Biochemist: The target is a DUF4279 domain-containing protein from Cystobacterineae, possibly just one domain of it.

Its sequence: MTHFLNIDLELRGTTGVRELVQALEPSMLVLRVTDTEASLEHREQPQSVEEGLHWLVQVVENLPAEARRHWDACEARTMDVGIQADSQPLATLFPVSRDAMAALLRIGAELLFTVYAPITDRPTRFDGKGA

The starting nanobody: QVQLQESGGGLVQAGGSLRLSCAASGSTFSFLIDGWYRQAPGKEREFVAAILKHGYAVYADSVKGRFTISRDNAKNTVYLQMNSLKPEDTAVYYCAVVDRDDGLKTYWGQGTQVTVSS

In silico complex, binder last:
């Protein structure tokens, strides 16, 4: 069935990324971090896109002032929503409320949806281009 | 450009185990999907397993419960642990990645032979 996976918080910046990640770590699982990029998830699994977005905004809004300056200085701040698609049901809804959209704007975050195609047991026809 | 190198293939008796590795030549930060596919002689390439950026692992029905995919981000390496191997698992195994930063292009490794004798 088509379903919501999780939200990855994706960060890119020139300075302060590691300091920001340190401040986020009490609330976030750190998936990857470099001097200029980071990927994190909330420590708890959200049950919906709406819930996950609100949790992540709350984490950012609760940052100490210095960490919030590092957040604001990022070149990119993205909420990457992962969805596994399937052939059923014929439609699946992932509502994002006005309140969640306003919350994203308050912290200067962008919303990205990554939708993974259905996995099938039937092979893709192989024309030789990938080998 | 991403380059992938498989290792760990070989000859094994039915019921045995092998672990395949796929090492990437550079940063894997932009990889959305790390996957394993296989192709037996005279057959089409088929999906085996994948691990998604969002941490979800997916398996073909024919390997569920026997194969496990995992990722080591520090080593830029994806593993396929293959247990309870059967002769029908005999194939060339390819790793593949989908790279977000290169137009969602799929990159393929060169392949590693797995042969399971009865």
């Amino acid at each position: 069935m088509t379903h919501f996976l999780n939200i990855d918080l994706e960060l890119r910046g020139t300075t302060g990324v590691r300091e920001l990640v340190q401040a986020l770590e009490p609330s976030m699982l750190v998936l990857r971090v470099t001097d200029t990029e980071a990927s994190l998830e909330h420590r708890e699994q959200p049950q919906s896109v709406e819930e996950g977005l609100h949790w992540l905004v709350q984490v950012v809004e609760n940052l100490p002032a210095e960490a919030r300056r590092h957040w604001d200085a990022c070149e990119a701040r993205t909420m990457d929503v992962g969805i596994q698609a399937d052939s059923q049901p014929l439609a699946t809804l992932f509502p994002v409320s006005r309140d969640a959209m306003a919350a994203l704007l308050r912290i200067g975050a962008e919303l990205l949806f990554t939708v993974y195609a259905p996995i099938t047991d039937r092979p893709t026809r192989f024309d030789g281009k990938g080998a | 450009q991403v380059q992938l190198q498989e290792s760990g293939g070989g000859l094994v008796q039915a019921g045995g185990s092998l672990r395949l590795s796929c090492a990437a030549s550079g940063s894997t930060f932009s990889f959305l999907i790390d996957g394993w596919y296989r192709q037996a002689p005279g057959k089409e390439r088929e999906f085996v397993a994948a691990i998604l950026k969002h941490g979800y692992a997916v398996y073909a029905d024919s390997v569920k419960g026997r194969f496990t995919i995992s990722r080591d981000n520090a080593k830029n390496t994806v593993y396929l642990q293959m247990n309870s191997l059967k002769p029908e698992d005999t194939a060339v195994y390819y790793c593949a990645v989908v790279d977000r930063d290169d137009g969602l292009k799929t990159y393929w490794g060169q392949g590693t032979q797995v042969t399971v004798s009865s």

Where is the site?

Structural biologist: It spans target strands carrying Asp8, Glu10, Arg32, Gln84, Thr114 and Tyr116, plus a loop around Ile119. All structures and changes in binding here are computed, not measured. Every mutation is in the nanobody, which is numbered sequentially along its chain.

Biochemist: Does phenylalanine 31 to isoleucine sacrifice binding strength?

Structural biologist: No, predicted strength improves. In CDR1, Phe31 has no steady contact, whereas Ile31 makes a backbone hydrogen bond to target Arg32, as the binder's Phe29 now does too. The branched side chain may favor a loop shape that permits these bonds. This becomes the baseline.

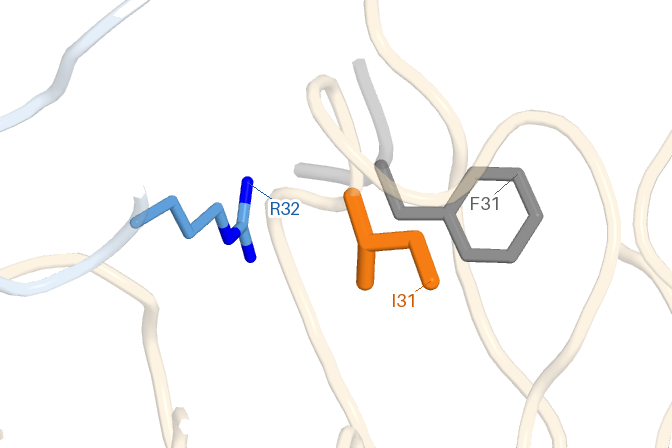
Phenylalanine 31 to isoleucine near target Arg32, with the old side chain gray, the new one orange and target residues blue. The close-ups each come from a single predicted structure, whose polar contacts are dashed; some don't hold up in repeat predictions, and the text doesn't count them.

Biochemist: Give a verdict on leucine 104 to lysine: tighter, looser, or same binding?

Structural biologist: Looser, by prediction. Neither side chain at this CDR3 position holds a target contact. The binder's Ile31 loses its backbone bond, but local contacts don't explain why.

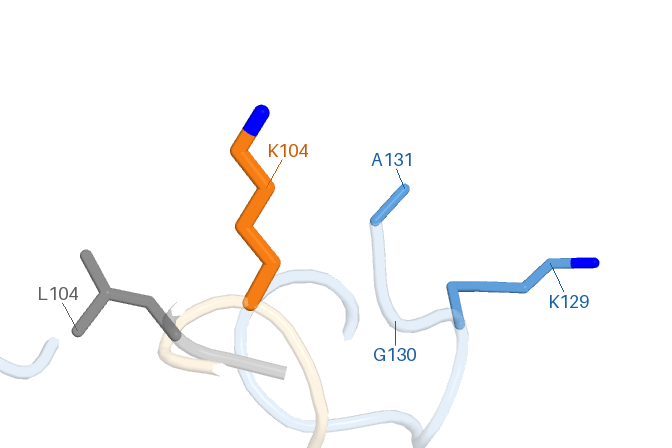
Leucine 104 to lysine, with target Lys129, Gly130 and Ala131.

Biochemist: What's the verdict on leucine 104 to aspartate?

Structural biologist: Neutral. Predicted binding is about unchanged, and Leu104 stays. Aspartate makes no steady contact either. Both CDR1 backbone bonds disappear, as does the salt bridge from binder Arg100 to target Glu10, so lost contacts don't always mean a worse outcome.

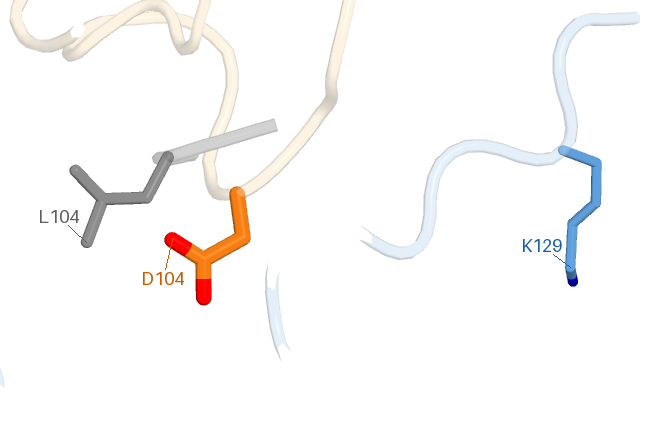
Leucine 104 to aspartate, with target Lys129.

Biochemist: Estimate whether isoleucine 31 to glutamine improves, impairs, or maintains binding.

Structural biologist: It likely impairs it. Gln31 only grazes target Arg32, without isoleucine's backbone bond, and the binder's Arg100 loses its salt bridge. A flexible, polar side chain may support the loop less well.

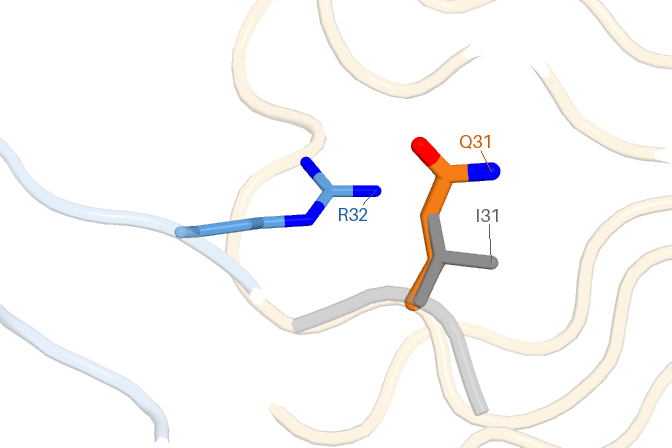
Isoleucine 31 to glutamine, with target Arg32.

Biochemist: Does leucine 32 to asparagine sacrifice binding strength?

Structural biologist: Yes, the predicted loss is large. Leu32 in CDR1 rests against target Thr114, and with asparagine the complex can't be modelled confidently. That suggests an important hydrophobic contact that a polar amide can't replace.

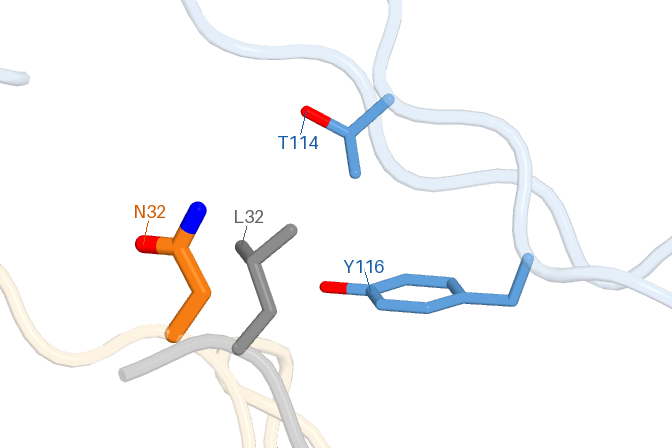
Leucine 32 to asparagine, with target Thr114 and Tyr116.

Biochemist: And valine 58 to glutamate: tighter, looser, or the same?

Structural biologist: Tighter, in the model. Val58 in CDR2 has no steady contact in the baseline, while Glu58 lies against target Ile119, presumably thanks to its longer reach. The binder's Lys53 also gains contact with target Arg32, though its Tyr37 leaves target Phe126. Glu58 joins Ile31 in the baseline.

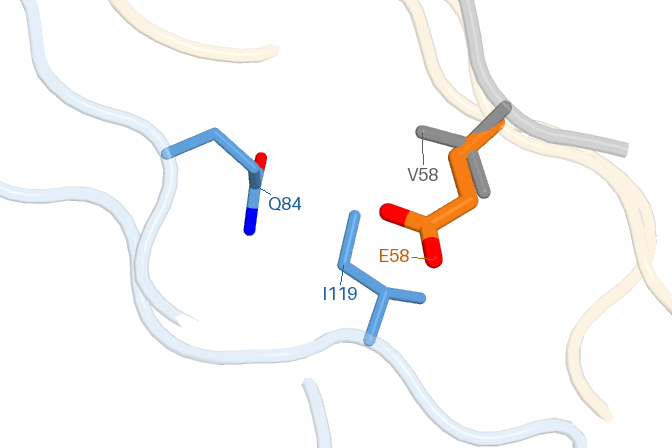
Valine 58 to glutamate, with target Gln84 and Ile119.

Biochemist: What's the verdict on isoleucine 31 to aspartate?

Structural biologist: Unfavorable, with weaker predicted binding. You might expect aspartate to pair with target Arg32, but it makes no steady contact and the backbone bond goes. As with glutamine, I infer that loop shape matters more here than a polar partner.

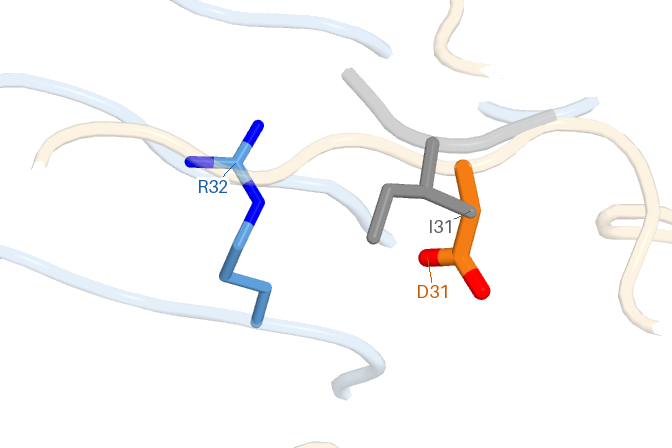
Isoleucine 31 to aspartate, with target Arg32.

Biochemist: Estimate what leucine 32 to serine does to binding.

Structural biologist: It likely impairs it severely. As with asparagine, there is no reliable placement of the nanobody. Serine probably lacks the nonpolar bulk that leucine sets against target Thr114.

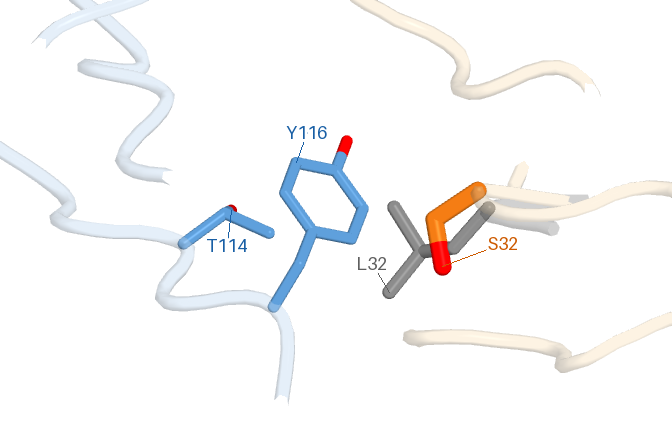
Leucine 32 to serine, with target Thr114 and Tyr116.

Biochemist: Does leucine 52 to tyrosine sacrifice binding strength?

Structural biologist: Yes, predicted strength falls. Leu52 in CDR2 touches target Tyr116. Tyrosine keeps that contact and adds hydrogen bonds to target Gln84 and Arg122, but the binder's Phe29 and Ile31 lose their backbone bonds to target Arg32. The larger ring may shift the nanobody, trading one patch for another.

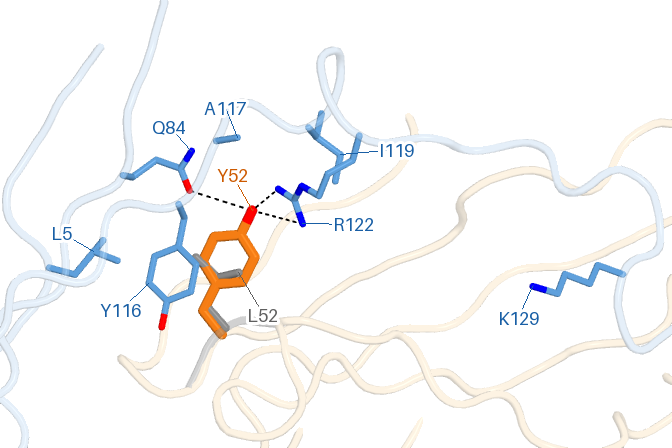
Leucine 52 to tyrosine, with target residues including Gln84, Tyr116 and Arg122.

Biochemist: Give a verdict on lysine 53 to phenylalanine: tighter, looser, or the same?

Structural biologist: Looser, as modelled. Lys53 in CDR2 forms salt bridges with target Asp8, Glu10 and Asp80, and a hydrogen bond with target Ser39. Phenylalanine fits against the target's Asp8, Leu31, Arg32 and Ser39 but makes none of those bonds. This acidic cluster appears to want a positive charge.

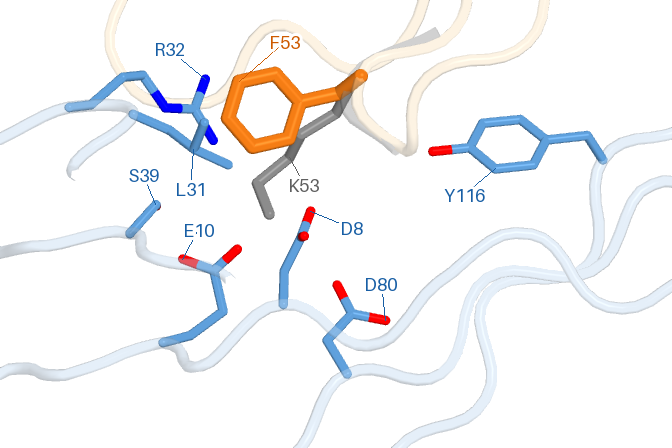
Lysine 53 to phenylalanine, with target residues including Asp8, Glu10, Ser39 and Asp80.

Biochemist: What's the verdict on alanine 50 to leucine?

Structural biologist: Unfavorable: binding is predicted to weaken. Ala50 in CDR2 just brushes target Ile119, whereas leucine presses against it and target Arg122. The binder's Glu44 gains a salt bridge to target Arg125, yet both CDR1 backbone bonds vanish. Again, added bulk may displace the rest of the interface.

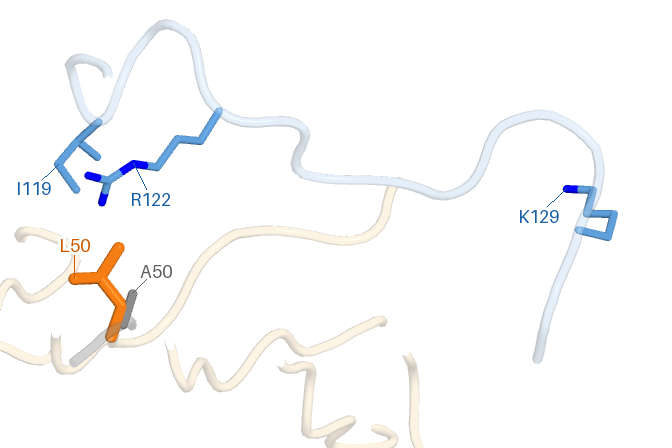
Alanine 50 to leucine, with target Ile119, Arg122 and Lys129.

Biochemist: Estimate whether leucine 32 to tyrosine improves, impairs, or maintains binding.

Structural biologist: It likely impairs it, though less than asparagine or serine. Tyrosine retains the contact with target Thr114 and adds a hydrogen bond to target Asp80, but the binder's Arg100 loses its salt bridge. The position seems to need nonpolar bulk, with leucine's size fitting better.

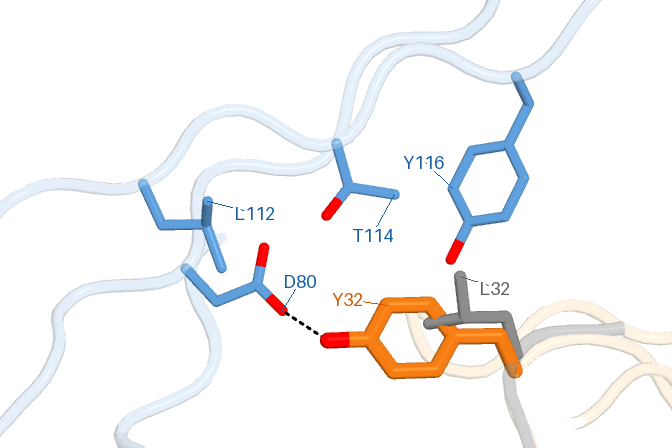
Leucine 32 to tyrosine, with target Asp80, Leu112, Thr114 and Tyr116.

Biochemist: Does arginine 100 to lysine sacrifice binding strength?

Structural biologist: Yes, according to the prediction. Arg100 in CDR3 pairs with target Glu10, despite lying near the like-charged target Arg12. Lysine makes no steady contact, and the binder's Asp101 loses its salt bridge to that arginine. Charge alone seems insufficient, perhaps because lysine's reach is shorter.

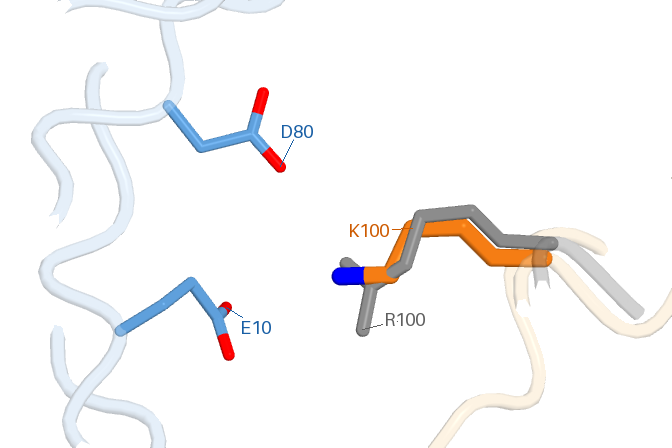
Arginine 100 to lysine, with target Glu10 and Asp80.

Biochemist: Take phenylalanine 29 to arginine together with tyrosine 56 to glutamate: tighter, looser, or the same?

Structural biologist: Looser, by prediction. In CDR1, Arg29 gains a salt bridge to target Glu37 but gives up phenylalanine's backbone bond and its contacts with target Ala38 and Ser39. In CDR2, Glu56 hydrogen-bonds to target His3 and still touches target Leu5, but loses tyrosine's contact with target Gln84. The new polar bonds may not repay the lost packing, though neither mutation can be blamed separately.

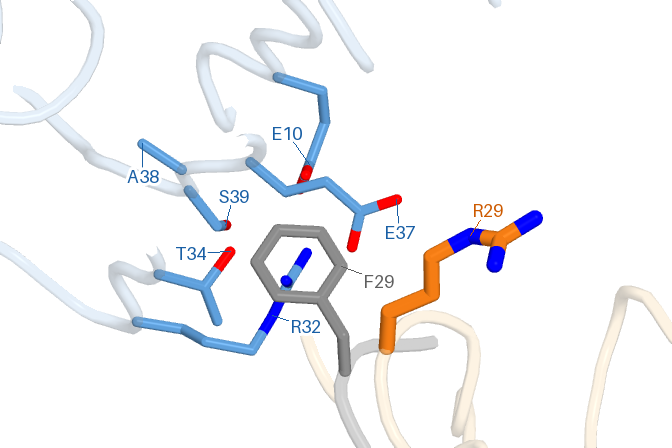
Phenylalanine 29 to arginine, with target residues including Arg32, Glu37, Ala38 and Ser39.

Biochemist: What's the verdict on leucine 52 to asparagine together with tyrosine 56 to glycine?

Structural biologist: Favorable: predicted binding improves. Asn52 keeps the contact with target Tyr116 and hydrogen-bonds to target Gln84. Gly56 gives up tyrosine's packing and only skims target Leu5. The binder's Glu58 now touches target Pro118 and bonds to the backbone of target Ile119, although the salt bridges from binder Lys53 to target Asp80 and binder Arg100 to target Glu10 go. A slimmer CDR2 may settle closer, but the credit belongs to the pair. Both enter the baseline.

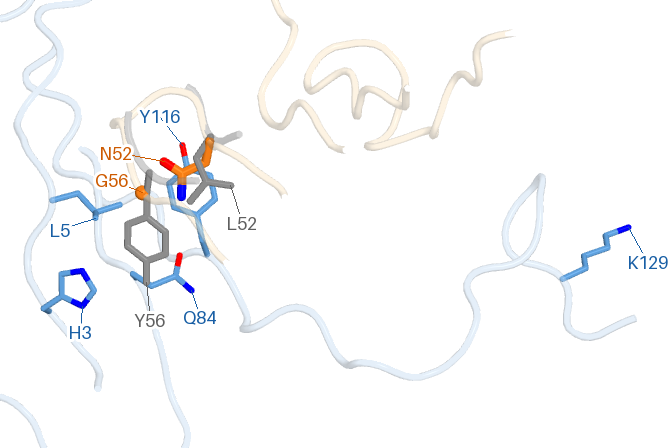
Leucine 52 to asparagine and tyrosine 56 to glycine, with target residues including Leu5, Gln84 and Tyr116.

Biochemist: Estimate the effect of aspartate 102 to glutamate on binding.

Structural biologist: It likely maintains it. Neither side chain at this CDR3 position engages the target steadily, and the charge is the same. Asp102 stays.

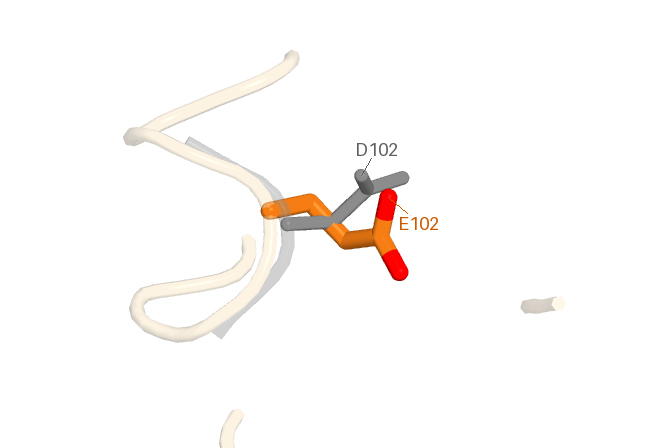
Aspartate 102 to glutamate, with no target residue close enough to draw.

Biochemist: Which design is best overall?

Structural biologist: The one carrying Ile31, Asn52, Gly56 and Glu58. It is predicted to bind far better than the start, with a confidently modelled interface.

Its sequence: QVQLQESGGGLVQAGGSLRLSCAASGSTFSILIDGWYRQAPGKEREFVAAINKHGGAEYADSVKGRFTISRDNAKNTVYLQMNSLKPEDTAVYYCAVVDRDDGLKTYWGQGTQVTVSS

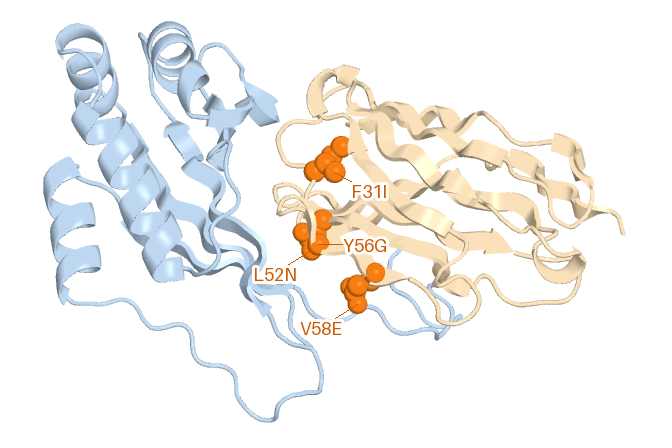
The final complex, with the target pale blue, the nanobody pale orange and side chains that differ from the start as orange spheres.

Biochemist: So what does this target want from a binder?

Structural biologist: The predictions favor an interface carried by CDR1 and CDR2. In CDR1, Phe29 and the branched, nonpolar Ile31 make backbone bonds to target Arg32. Position 32 needs a medium-sized hydrophobic side chain, with leucine ending up beside the binder's Ile33 against target Tyr116.

In CDR2, they favor positive Lys53 facing target Asp8 and Glu10, small Ala50, compact Asn52 paired with Gly56, and Glu58 reaching the target's Ile119 loop. The binder's His54, never varied, packs centrally and hydrogen-bonds to target Asp80, Gly82 and Tyr116.

They disfavor polar replacements at binder position 31, extra bulk at 50 or 52, losing the charge at 53, lysine at 100 or 104, and above all small polar residues at 32. A new contact seems worthwhile only when the rest of the interface can accommodate it.